Reading the interface of a minibinder for a Knr4/Smi1-like protein

A glycine, the middle one of three in a row, is the most distinctive residue of this site. With no side chains, this stretch of loop presents bare backbone to a partner. The target is a Knr4/Smi1-like domain-containing protein from Alphaproteobacteria, possibly just one domain of it, and the binder is a 78-residue minibinder.

Target sequence: MTPEDRKSLLVDFNGNPPATPASLRLFEMTAGLALPQDYVDFLRYENGGEGFIGSAYLILWRVEELLELNRAYQVTDYAPGLLLFGSDGGGEAFAFDRRSDIAPVVLVPFVGMDLKLIRPLASTFTAFLEAMPRLSI

Starting binder: MERLLALNEWERLELPGGIEVEAAVFRVGDEAYIKVEYERRYFLFLIDGDDLVPVDVTERMEETAQRLKEALLAWDAQ

Here is the predicted structure of the unmutated complex.
Amino acid sequence: MTPEDRKSLLVDFNGNPPATPASLRLFEMTAGLALPQDYVDFLRYENGGEGFIGSAYLILWRVEELLELNRAYQVTDYAPGLLLFGSDGGGEAFAFDRRSDIAPVVLVPFVGMDLKLIRPLASTFTAFLEAMPRLSI
Amino acid sequence: MERLLALNEWERLELPGGIEVEAAVFRVGDEAYIKVEYERRYFLFLIDGDDLVPVDVTERMEETAQRLKEALLAWDAQ
């Protein structure tokens, strides 16, 4: 995704200040896992945020919040292998499905969270953002 | 909560205060939830006795979620 395409896509998105390299390293060290590179690039541009991407409203969490929120939702108990990174504000979470090496983006409900309820959304974080104008969540 | 709990499929509601929403009620176990679409955003509430408890709400969403809660409760009481 070019900087121009990214700016256009995020025009109505209220992004947080960029994630620092230190915060990204702290996440990876603490979690014991590597984040997808395109997601890291996005976090280095805006550390999550909230707003519209196309016609869809997204909440994308700060990298410093990921482990706490995944722990609070008990993701390792209810949907092992997922790393949640945001939500639609209406009870559907966006997650990387780390059961696959490519860690595709999926949708999973917060209430009644279960791997059986996963809906595939995109193969990468970048593809996920680009698809939001056309997705019906 | 009689009117709200009677919603099963997405319905368009005209709430007090000129608020128009799409709303649906669903159940997980013994709990009932209402999902609301308002101004292209989704909101989720747990139906807890006589109360609606917001779920998955950010600080930016709080004022709107409170307005929707109050409007839904008022609509239910009609």
């Amino acid at each position: 995704m070019t900087p121009e395409d990214r700016k256009s896509l995020l025009v109505d998105f209220n992004g947080n200040p960029p994630a620092t390299p230190a915060s990204l390293r702290l996440f990876e060290m603490t979690a014991g896992l590597a984040l997808p590179q395109d997601y890291v690039d996005f976090l280095r541009y805006e550390n999550g945020g909230e707003g519209f991407i196309g016609s869809a409203y997204l909440i994308l969490w700060r990298v410093e919040e990921l482990l706490e929120l995944n722990r609070a939702y008990q993701v390792t108990d209810y949907a092992p292998g997922l790393l949640l990174f945001g939500s639609d504000g209406g009870g559907e979470a966006f997650a990387f499905d780390r059961r696959s090496d490519i860690a595709p983006v999926v949708l999973v409900p917060f209430v009644g969270m279960d791997l059986k309820l996963i809906r595939p959304l995109a193969s990468t974080f970048t593809a996920f953002l680009e698809a939001m104008p056309r997705l019906s969540i | 909560m009689e009117r709200l709990l009677a919603l099963n499929e997405w319905e368009r509601l005209e709430l007090p205060g000129g608020i128009e929403v799409e709303a649906a009620v669903f159940r997980v176990g013994d709990e009932a939830y209402i999902k609301v679409e308002y101004e292209r955003r989704y909101f989720l509430f747990l139906i807890d006795g006589d109360d609606l408890v917001p779920v998955d709400v950010t600080e930016r969403m709080e004022e709107t979620a409170q307005r929707l809660k109050e409007a839904l409760l008022a609509w239910d009481a009609q």

All structures here are computed, and every outcome is inferred from them, with nothing measured. Each variant is made from the running best, initially the starting binder, and compared with it. Mutations are always in the binder.

What does Arg60Tyr do in a binder loop? Prediction: the effect is strongly negative. Arg60 lies against target Asn14 and Glu50, and with tyrosine the binder cannot be placed reliably. A flexible, positive side chain probably suits this acidic spot better than a rigid, neutral ring.

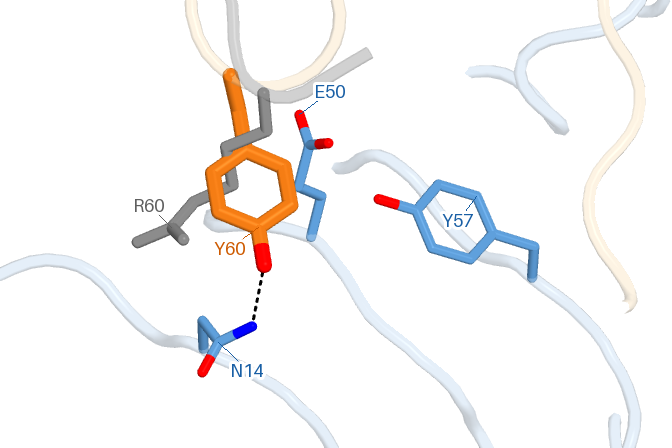
Arg60Tyr is shown near target Asn14, Glu50 and Tyr57, with the old side chain gray, the new one orange and target residues blue. Only one of the repeated predictions is pictured each time, with dashes for its possible hydrogen bonds; a bond that most other predictions lack is treated as absent in the text.

How does Tyr33Leu fare on the third strand? Prediction: the modelled interface deteriorates sharply. Tyr33 rests on target Val111, while the leucine variant finds no dependable position. Leucine is hydrophobic too, so the ring's size or shape may matter.

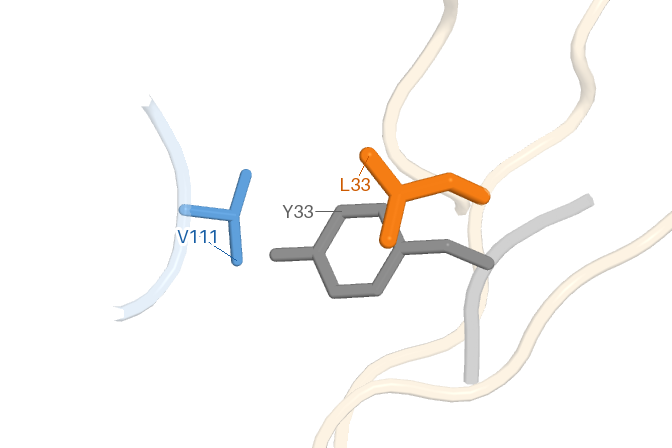
Tyr33Leu is shown with target Val111.

What follows from Lys35Glu, Arg41Leu and Tyr42Pro, on the third and fourth strands? Prediction: binding is expected to suffer greatly. Lys35 forms a salt bridge with target Asp88, Arg41 lies on target Phe52 and Tyr57, and Tyr42 hydrogen-bonds to the target's Ile137 backbone. Afterwards no clear arrangement emerges. Charge reversal beside an aspartate and proline within a strand are both plausible causes.

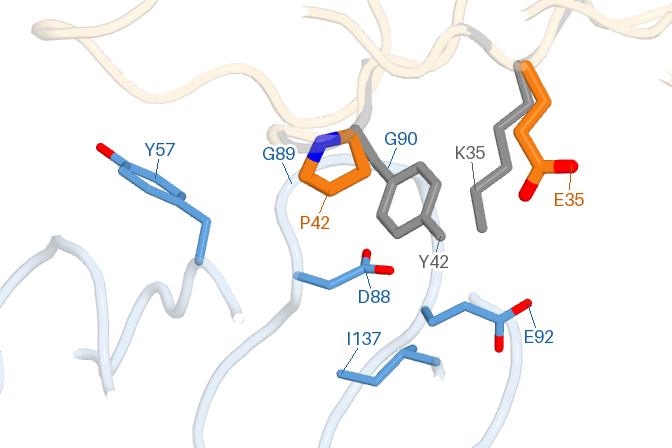
Lys35Glu and Tyr42Pro are overlaid on the earlier pose, near target Asp88, Gly90 and Ile137.

And the combination of Glu39Gln, Tyr42His and Thr58Asn? Prediction: it is highly deleterious. Loop residue Glu39 only grazes target Phe52, but Thr58, in another loop, hydrogen-bonds to target Glu50 and touches target Ile59. These contacts and the Tyr42 bond give way to an uncertain placement, for which no single mutation can be blamed.

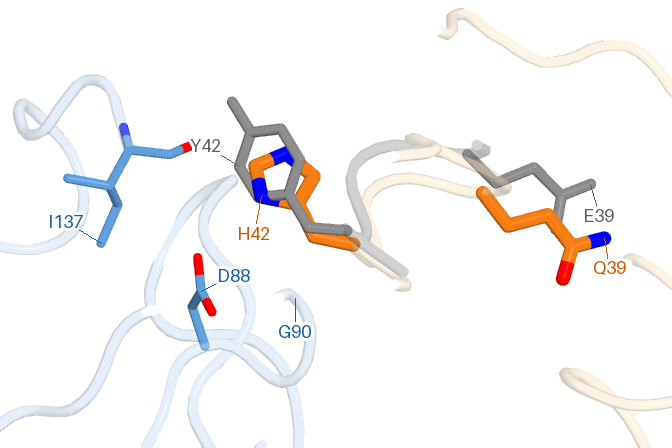
Tyr42His and Glu39Gln are shown with target Asp88, Gly90 and Ile137.

What comes of pairing Tyr42Ser with Met61Lys? Prediction: the pair impairs binding. Ser42 loses the bond to target Ile137 and merely brushes target residues 88 to 90. In the loop, Met61 rests on target Gly89, whereas lysine hydrogen-bonds to that backbone and touches target Tyr57. The cost of confining a charge might outweigh the new bond, but neither mutation is isolated.

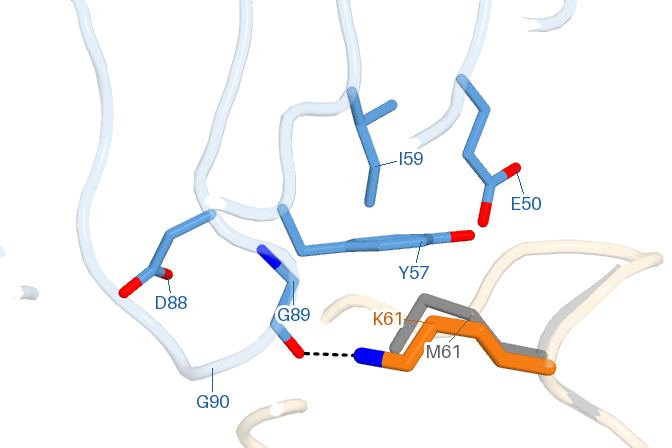
Met61Lys is shown among target Tyr57, Asp88 and Gly89.

Does Leu44Met, on the fourth strand, make a difference? Prediction: the effect is negative. Leu44 covers target Gly90, and methionine reaches Gly91 as well. The contacts do not explain the loss, though a branched, less flexible side chain may sit better on flat backbone.

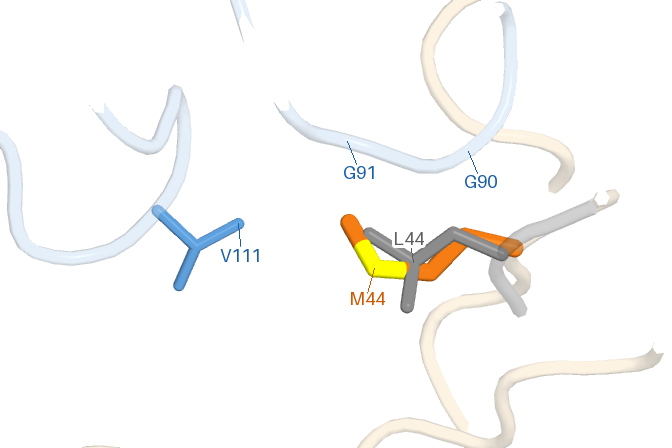
Leu44Met is shown with target Gly90, Gly91 and Val111.

What about Tyr33Ala? Prediction: it severely impairs binding. A methyl group replaces the ring that covered target Val111, and the binder's position becomes uncertain. Together with the leucine result, this suggests that small and medium aliphatic side chains cannot stand in for the tyrosine.

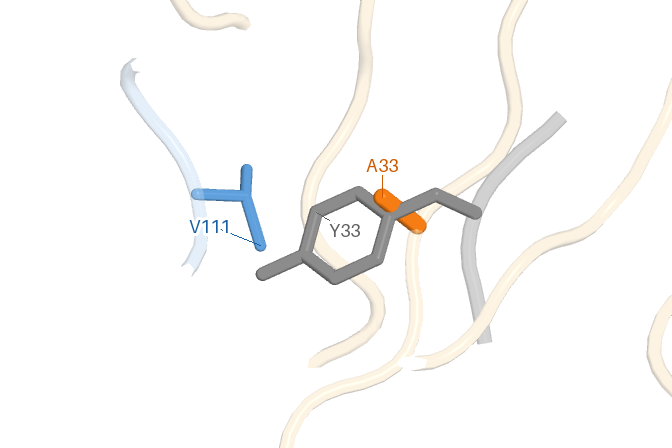
Tyr33Ala is shown with target Val111.

How do Lys35Gly, Arg40Gly and Asp56Ser fare together? Prediction: the modelled interface deteriorates badly. Loop residue Asp56, though close to the like charge of target Asp88, hydrogen-bonds to target Ser87 and the backbone of all three glycines. Serine could hardly reproduce that network, while the new glycines remove the Lys35 salt bridge and Arg40's contact with target Phe52. Any of these losses could explain why no reliable complex emerges.

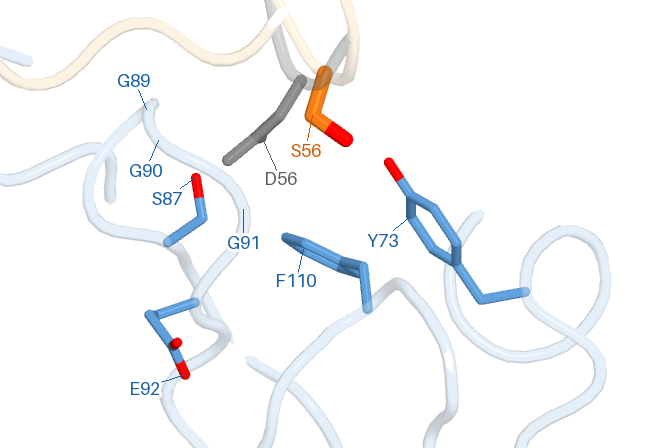
Asp56Ser is overlaid on the earlier pose, beside target Ser87, Gly89, Gly90 and Gly91.

What happens when Leu44Met comes with Arg60Asp? Prediction: the effect is strongly negative. Leu44Met alone does less harm and keeps its contact with target Gly90, but this variant has no trustworthy placement. The extra damage points to Asp60, probably repelled by target Glu50.

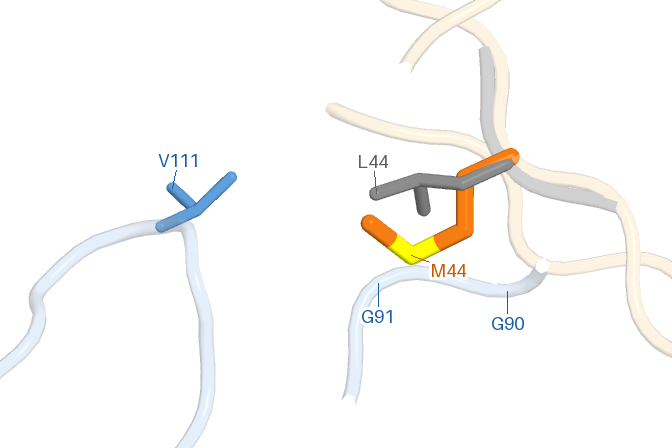
Leu44Met is overlaid on the earlier pose, near target Gly90, Gly91 and Val111.

Where do Tyr42Thr and Thr58His lead? Prediction: they are deleterious. Thr42 trades the bond to target Ile137 for contact with Gly90, and His58 still touches target Glu50 and Ile59 but makes no hydrogen bond. Binder Asp56 also loses its bond to target Gly89. New salt bridges, from binder Arg41 to target Glu50 and from binder Glu59 to target Arg62, apparently do not compensate.

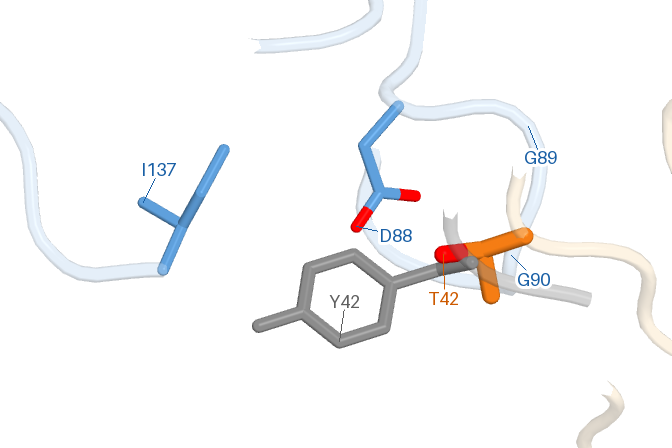
Tyr42Thr is shown with target Asp88, Gly89, Gly90 and Ile137.

How does the design respond to Glu39Gln, Tyr42Glu and Leu44Lys? Prediction: binding is greatly impaired. The contacts of Tyr42 with target Ile137 and Leu44 with target Gly90 give way to an ill-defined complex. An acid near target Asp88 and a charge replacing hydrophobic cover could each be costly.

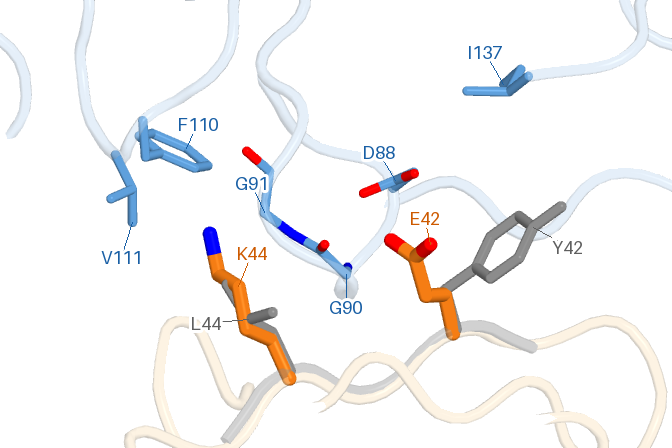
Tyr42Glu and Leu44Lys are overlaid on the earlier pose, near target Asp88, Gly90 and Ile137.

What does Tyr42Ser do alongside Val57Ile? Prediction: the modelled interface improves. Ser42 gives up the bond to target Ile137, and its backbone hydrogen-bonds to that of target Gly90. Loop residue Ile57 grazes target Gly89, where valine had no steady contact, and binder Leu44 now reaches target Gly91. A smaller side chain may let the strand approach the glycines, but Tyr42Ser lost ground with Met61Lys, so the credit belongs to the pair. Both mutations enter the running best.

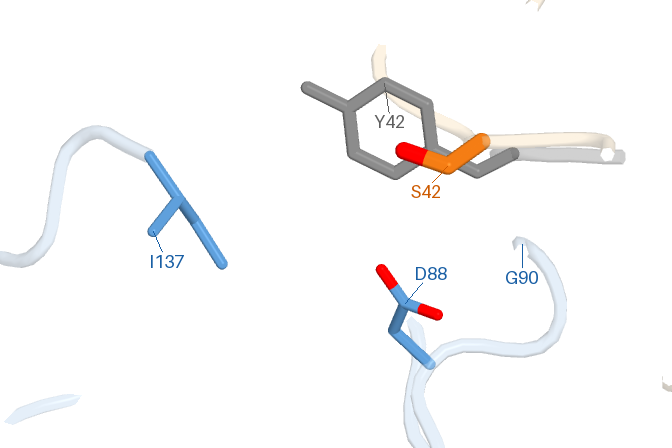
Tyr42Ser is shown with target Asp88, Gly90 and Ile137.

What is the result of Tyr33Met, Phe43Tyr and Arg60Tyr? Prediction: the effect is heavily negative. Phe43, on the fourth strand, only skims target Gly89 and Gly90, and the variant cannot be positioned with confidence. Arg60Tyr was already damaging alone and the ring over target Val111 is gone too, so this says little about position 43.

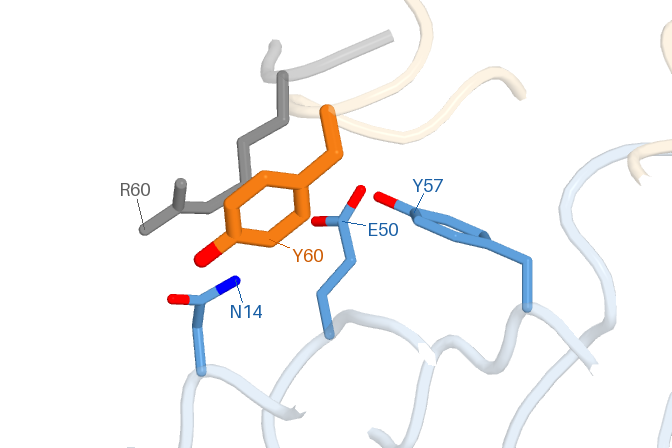
Arg60Tyr is overlaid on the earlier pose, near target Asn14, Glu50 and Tyr57.

What if Arg41Tyr is combined with Arg60Asn? Prediction: the combination is strongly deleterious. One arginine lies along target Phe52 and Tyr57, the other by target Asn14 and Glu50, and without them the placement is unreliable. Removing two positive charges from an acidic surface is a plausible reason, though their shares cannot be separated.

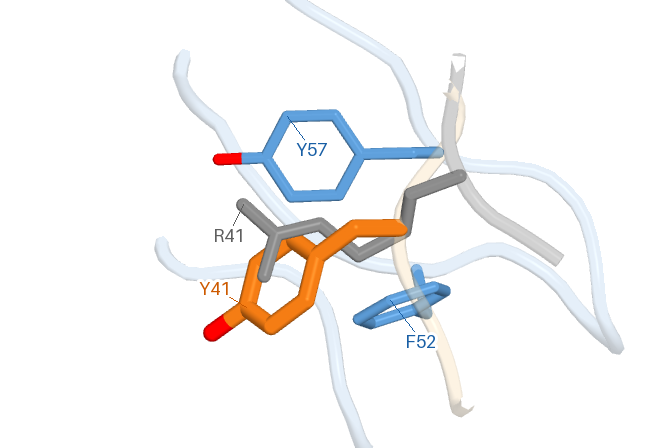
Arg41Tyr is shown with target Phe52 and Tyr57.

What does Ala65Val do in the second helix? Prediction: it is beneficial. Neither residue steadily touches the target, and binder Lys35 and Ser42 actually lose their contact and hydrogen bond, respectively, with target Gly90. The contacts do not explain the gain, which might come from packing within the binder. Val65 is carried forward.

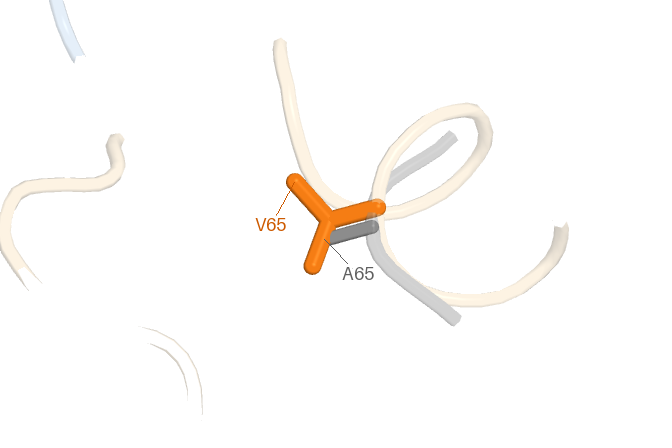
Ala65Val is shown with no target residue close enough to draw.

How do Val28Arg and Asp56Asn play out? Prediction: the modelled interface deteriorates steeply. Val28, on the second strand, sits against target Val111, and Asp56 accepts hydrogen bonds from the glycine loop. No dependable arrangement survives. Arginine puts a charge on a hydrophobic patch and asparagine swaps an acceptor for a donor, so either could be responsible.

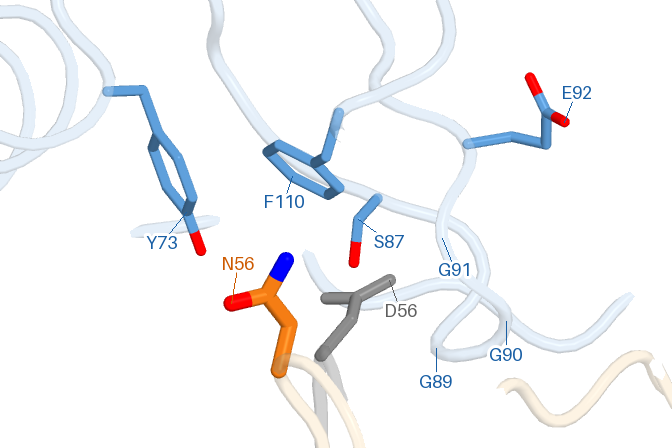
Asp56Asn is overlaid on the earlier pose, beside target Ser87, Gly89, Gly90 and Gly91.

What about Glu37Val, Leu44Tyr and Met61Leu? Prediction: the effect is very negative. Beforehand, Glu37 on the third strand brushes target Ile137, Leu44 covers target Gly90 and Gly91, and Met61 touches target Tyr57 and Gly89. Afterwards the binder's position is unclear. Tyrosine may crowd the glycines, although the other mutations could contribute.

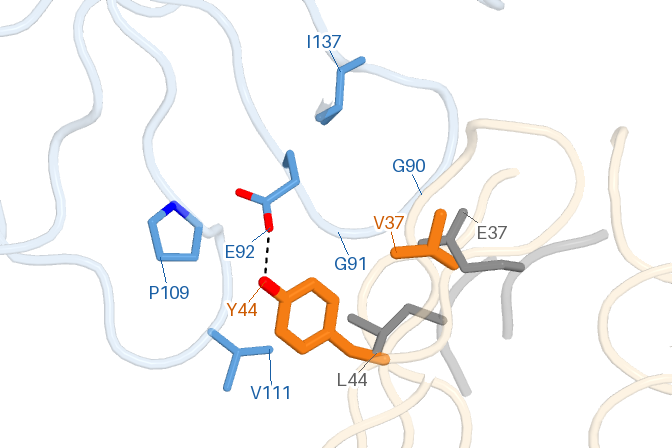
Leu44Tyr and Glu37Val are shown with target Gly90, Gly91, Val111 and Ile137.

What do Phe26Leu and Val28Pro bring to the second strand? Prediction: they markedly impair binding. Leu26 loses phenylalanine's light touch on target Val111, while Pro28 keeps valine's contact with it. So small a change hardly explains the result, but proline lacks a backbone NH and may disturb the binder's sheet.

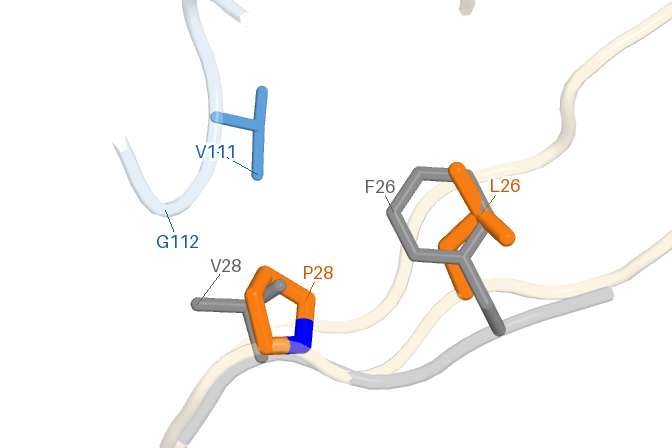
Val28Pro and Phe26Leu are shown with target Val111 and Gly112.

How do Ala6Gly, Ala24Arg and Glu59Gln work out? Prediction: the effect is positive. Positions 6, in the first helix, and 24, on the second strand, have no steady target contact before or after. Loop residue Gln59 hydrogen-bonds to target Glu50 and rests on target Ile59, where glutamate made no lasting contact. An amide can donate a bond to an acid that would repel glutamate, which may help, though the mutation is not isolated.

The binder also shifts. Its Ser42 regains the backbone bond to target Gly90, Val55 bonds through its backbone to target Tyr73, and Arg40 trades a bond to target Ser55 for contact with Phe52. Binder Lys35 loses a salt bridge to target Glu92, and Asp56 moves clear of target Asp88. All three mutations are kept.

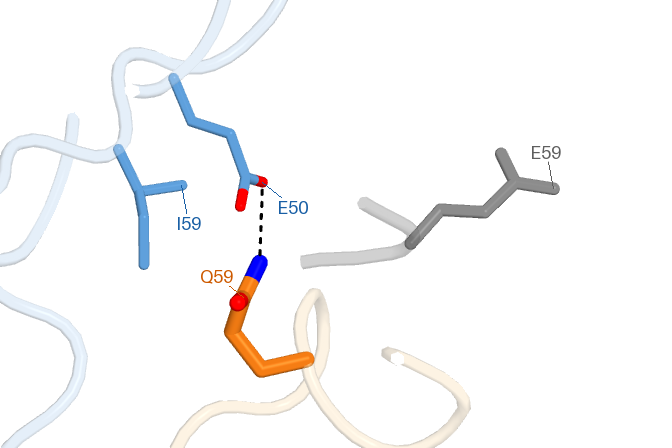
Glu59Gln is shown with target Glu50 and Ile59, with the old binder overlaid on the new pose.

This variant is the overall best, carrying Ala6Gly, Ala24Arg, Tyr42Ser, Val57Ile, Glu59Gln and Ala65Val. It is predicted to bind far better than the start, with a confidently modelled interface.

Final binder: MERLLGLNEWERLELPGGIEVEARVFRVGDEAYIKVEYERRSFLFLIDGDDLVPVDITQRMEETVQRLKEALLAWDAQ

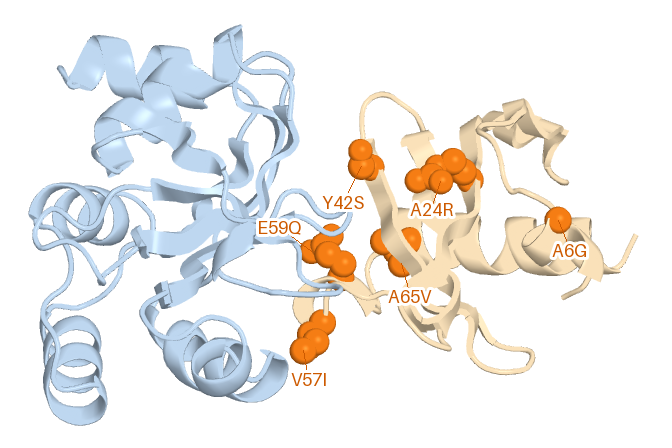
The final complex has the target in pale blue and the binder in pale orange, with side chains that differ from the start as orange spheres.

What does this target want? At its glycine loop, the predictions favor a close approach, with binder Leu44 over Gly90 and Gly91, and Lys35 and the backbone of a small Ser42 bonding to Gly90. Binder Asp56 bonds to target Ser87. The hydrophobic patch at target Val111 takes binder Tyr33, Val28 and Val55, while target Leu69, Tyr73 and Trp61 meet binder Ile57 and Thr58. Long arginines at binder positions 40 and 41 lie against target Phe52, the latter also against Tyr57. Near target Glu50, the predictions favor a neutral donor such as Gln59 and keeping Arg60, even though that arginine has no steady contact in the final model.

The clearest things to avoid, each tested alone, are leucine or alanine at binder position 33, tyrosine at 60 and methionine at 44. On weaker evidence from combined mutations, the predictions also disfavor prolines in the strands, replacing Asp56, new charges on hydrophobic contacts, and added acids facing target Glu50 or Asp88.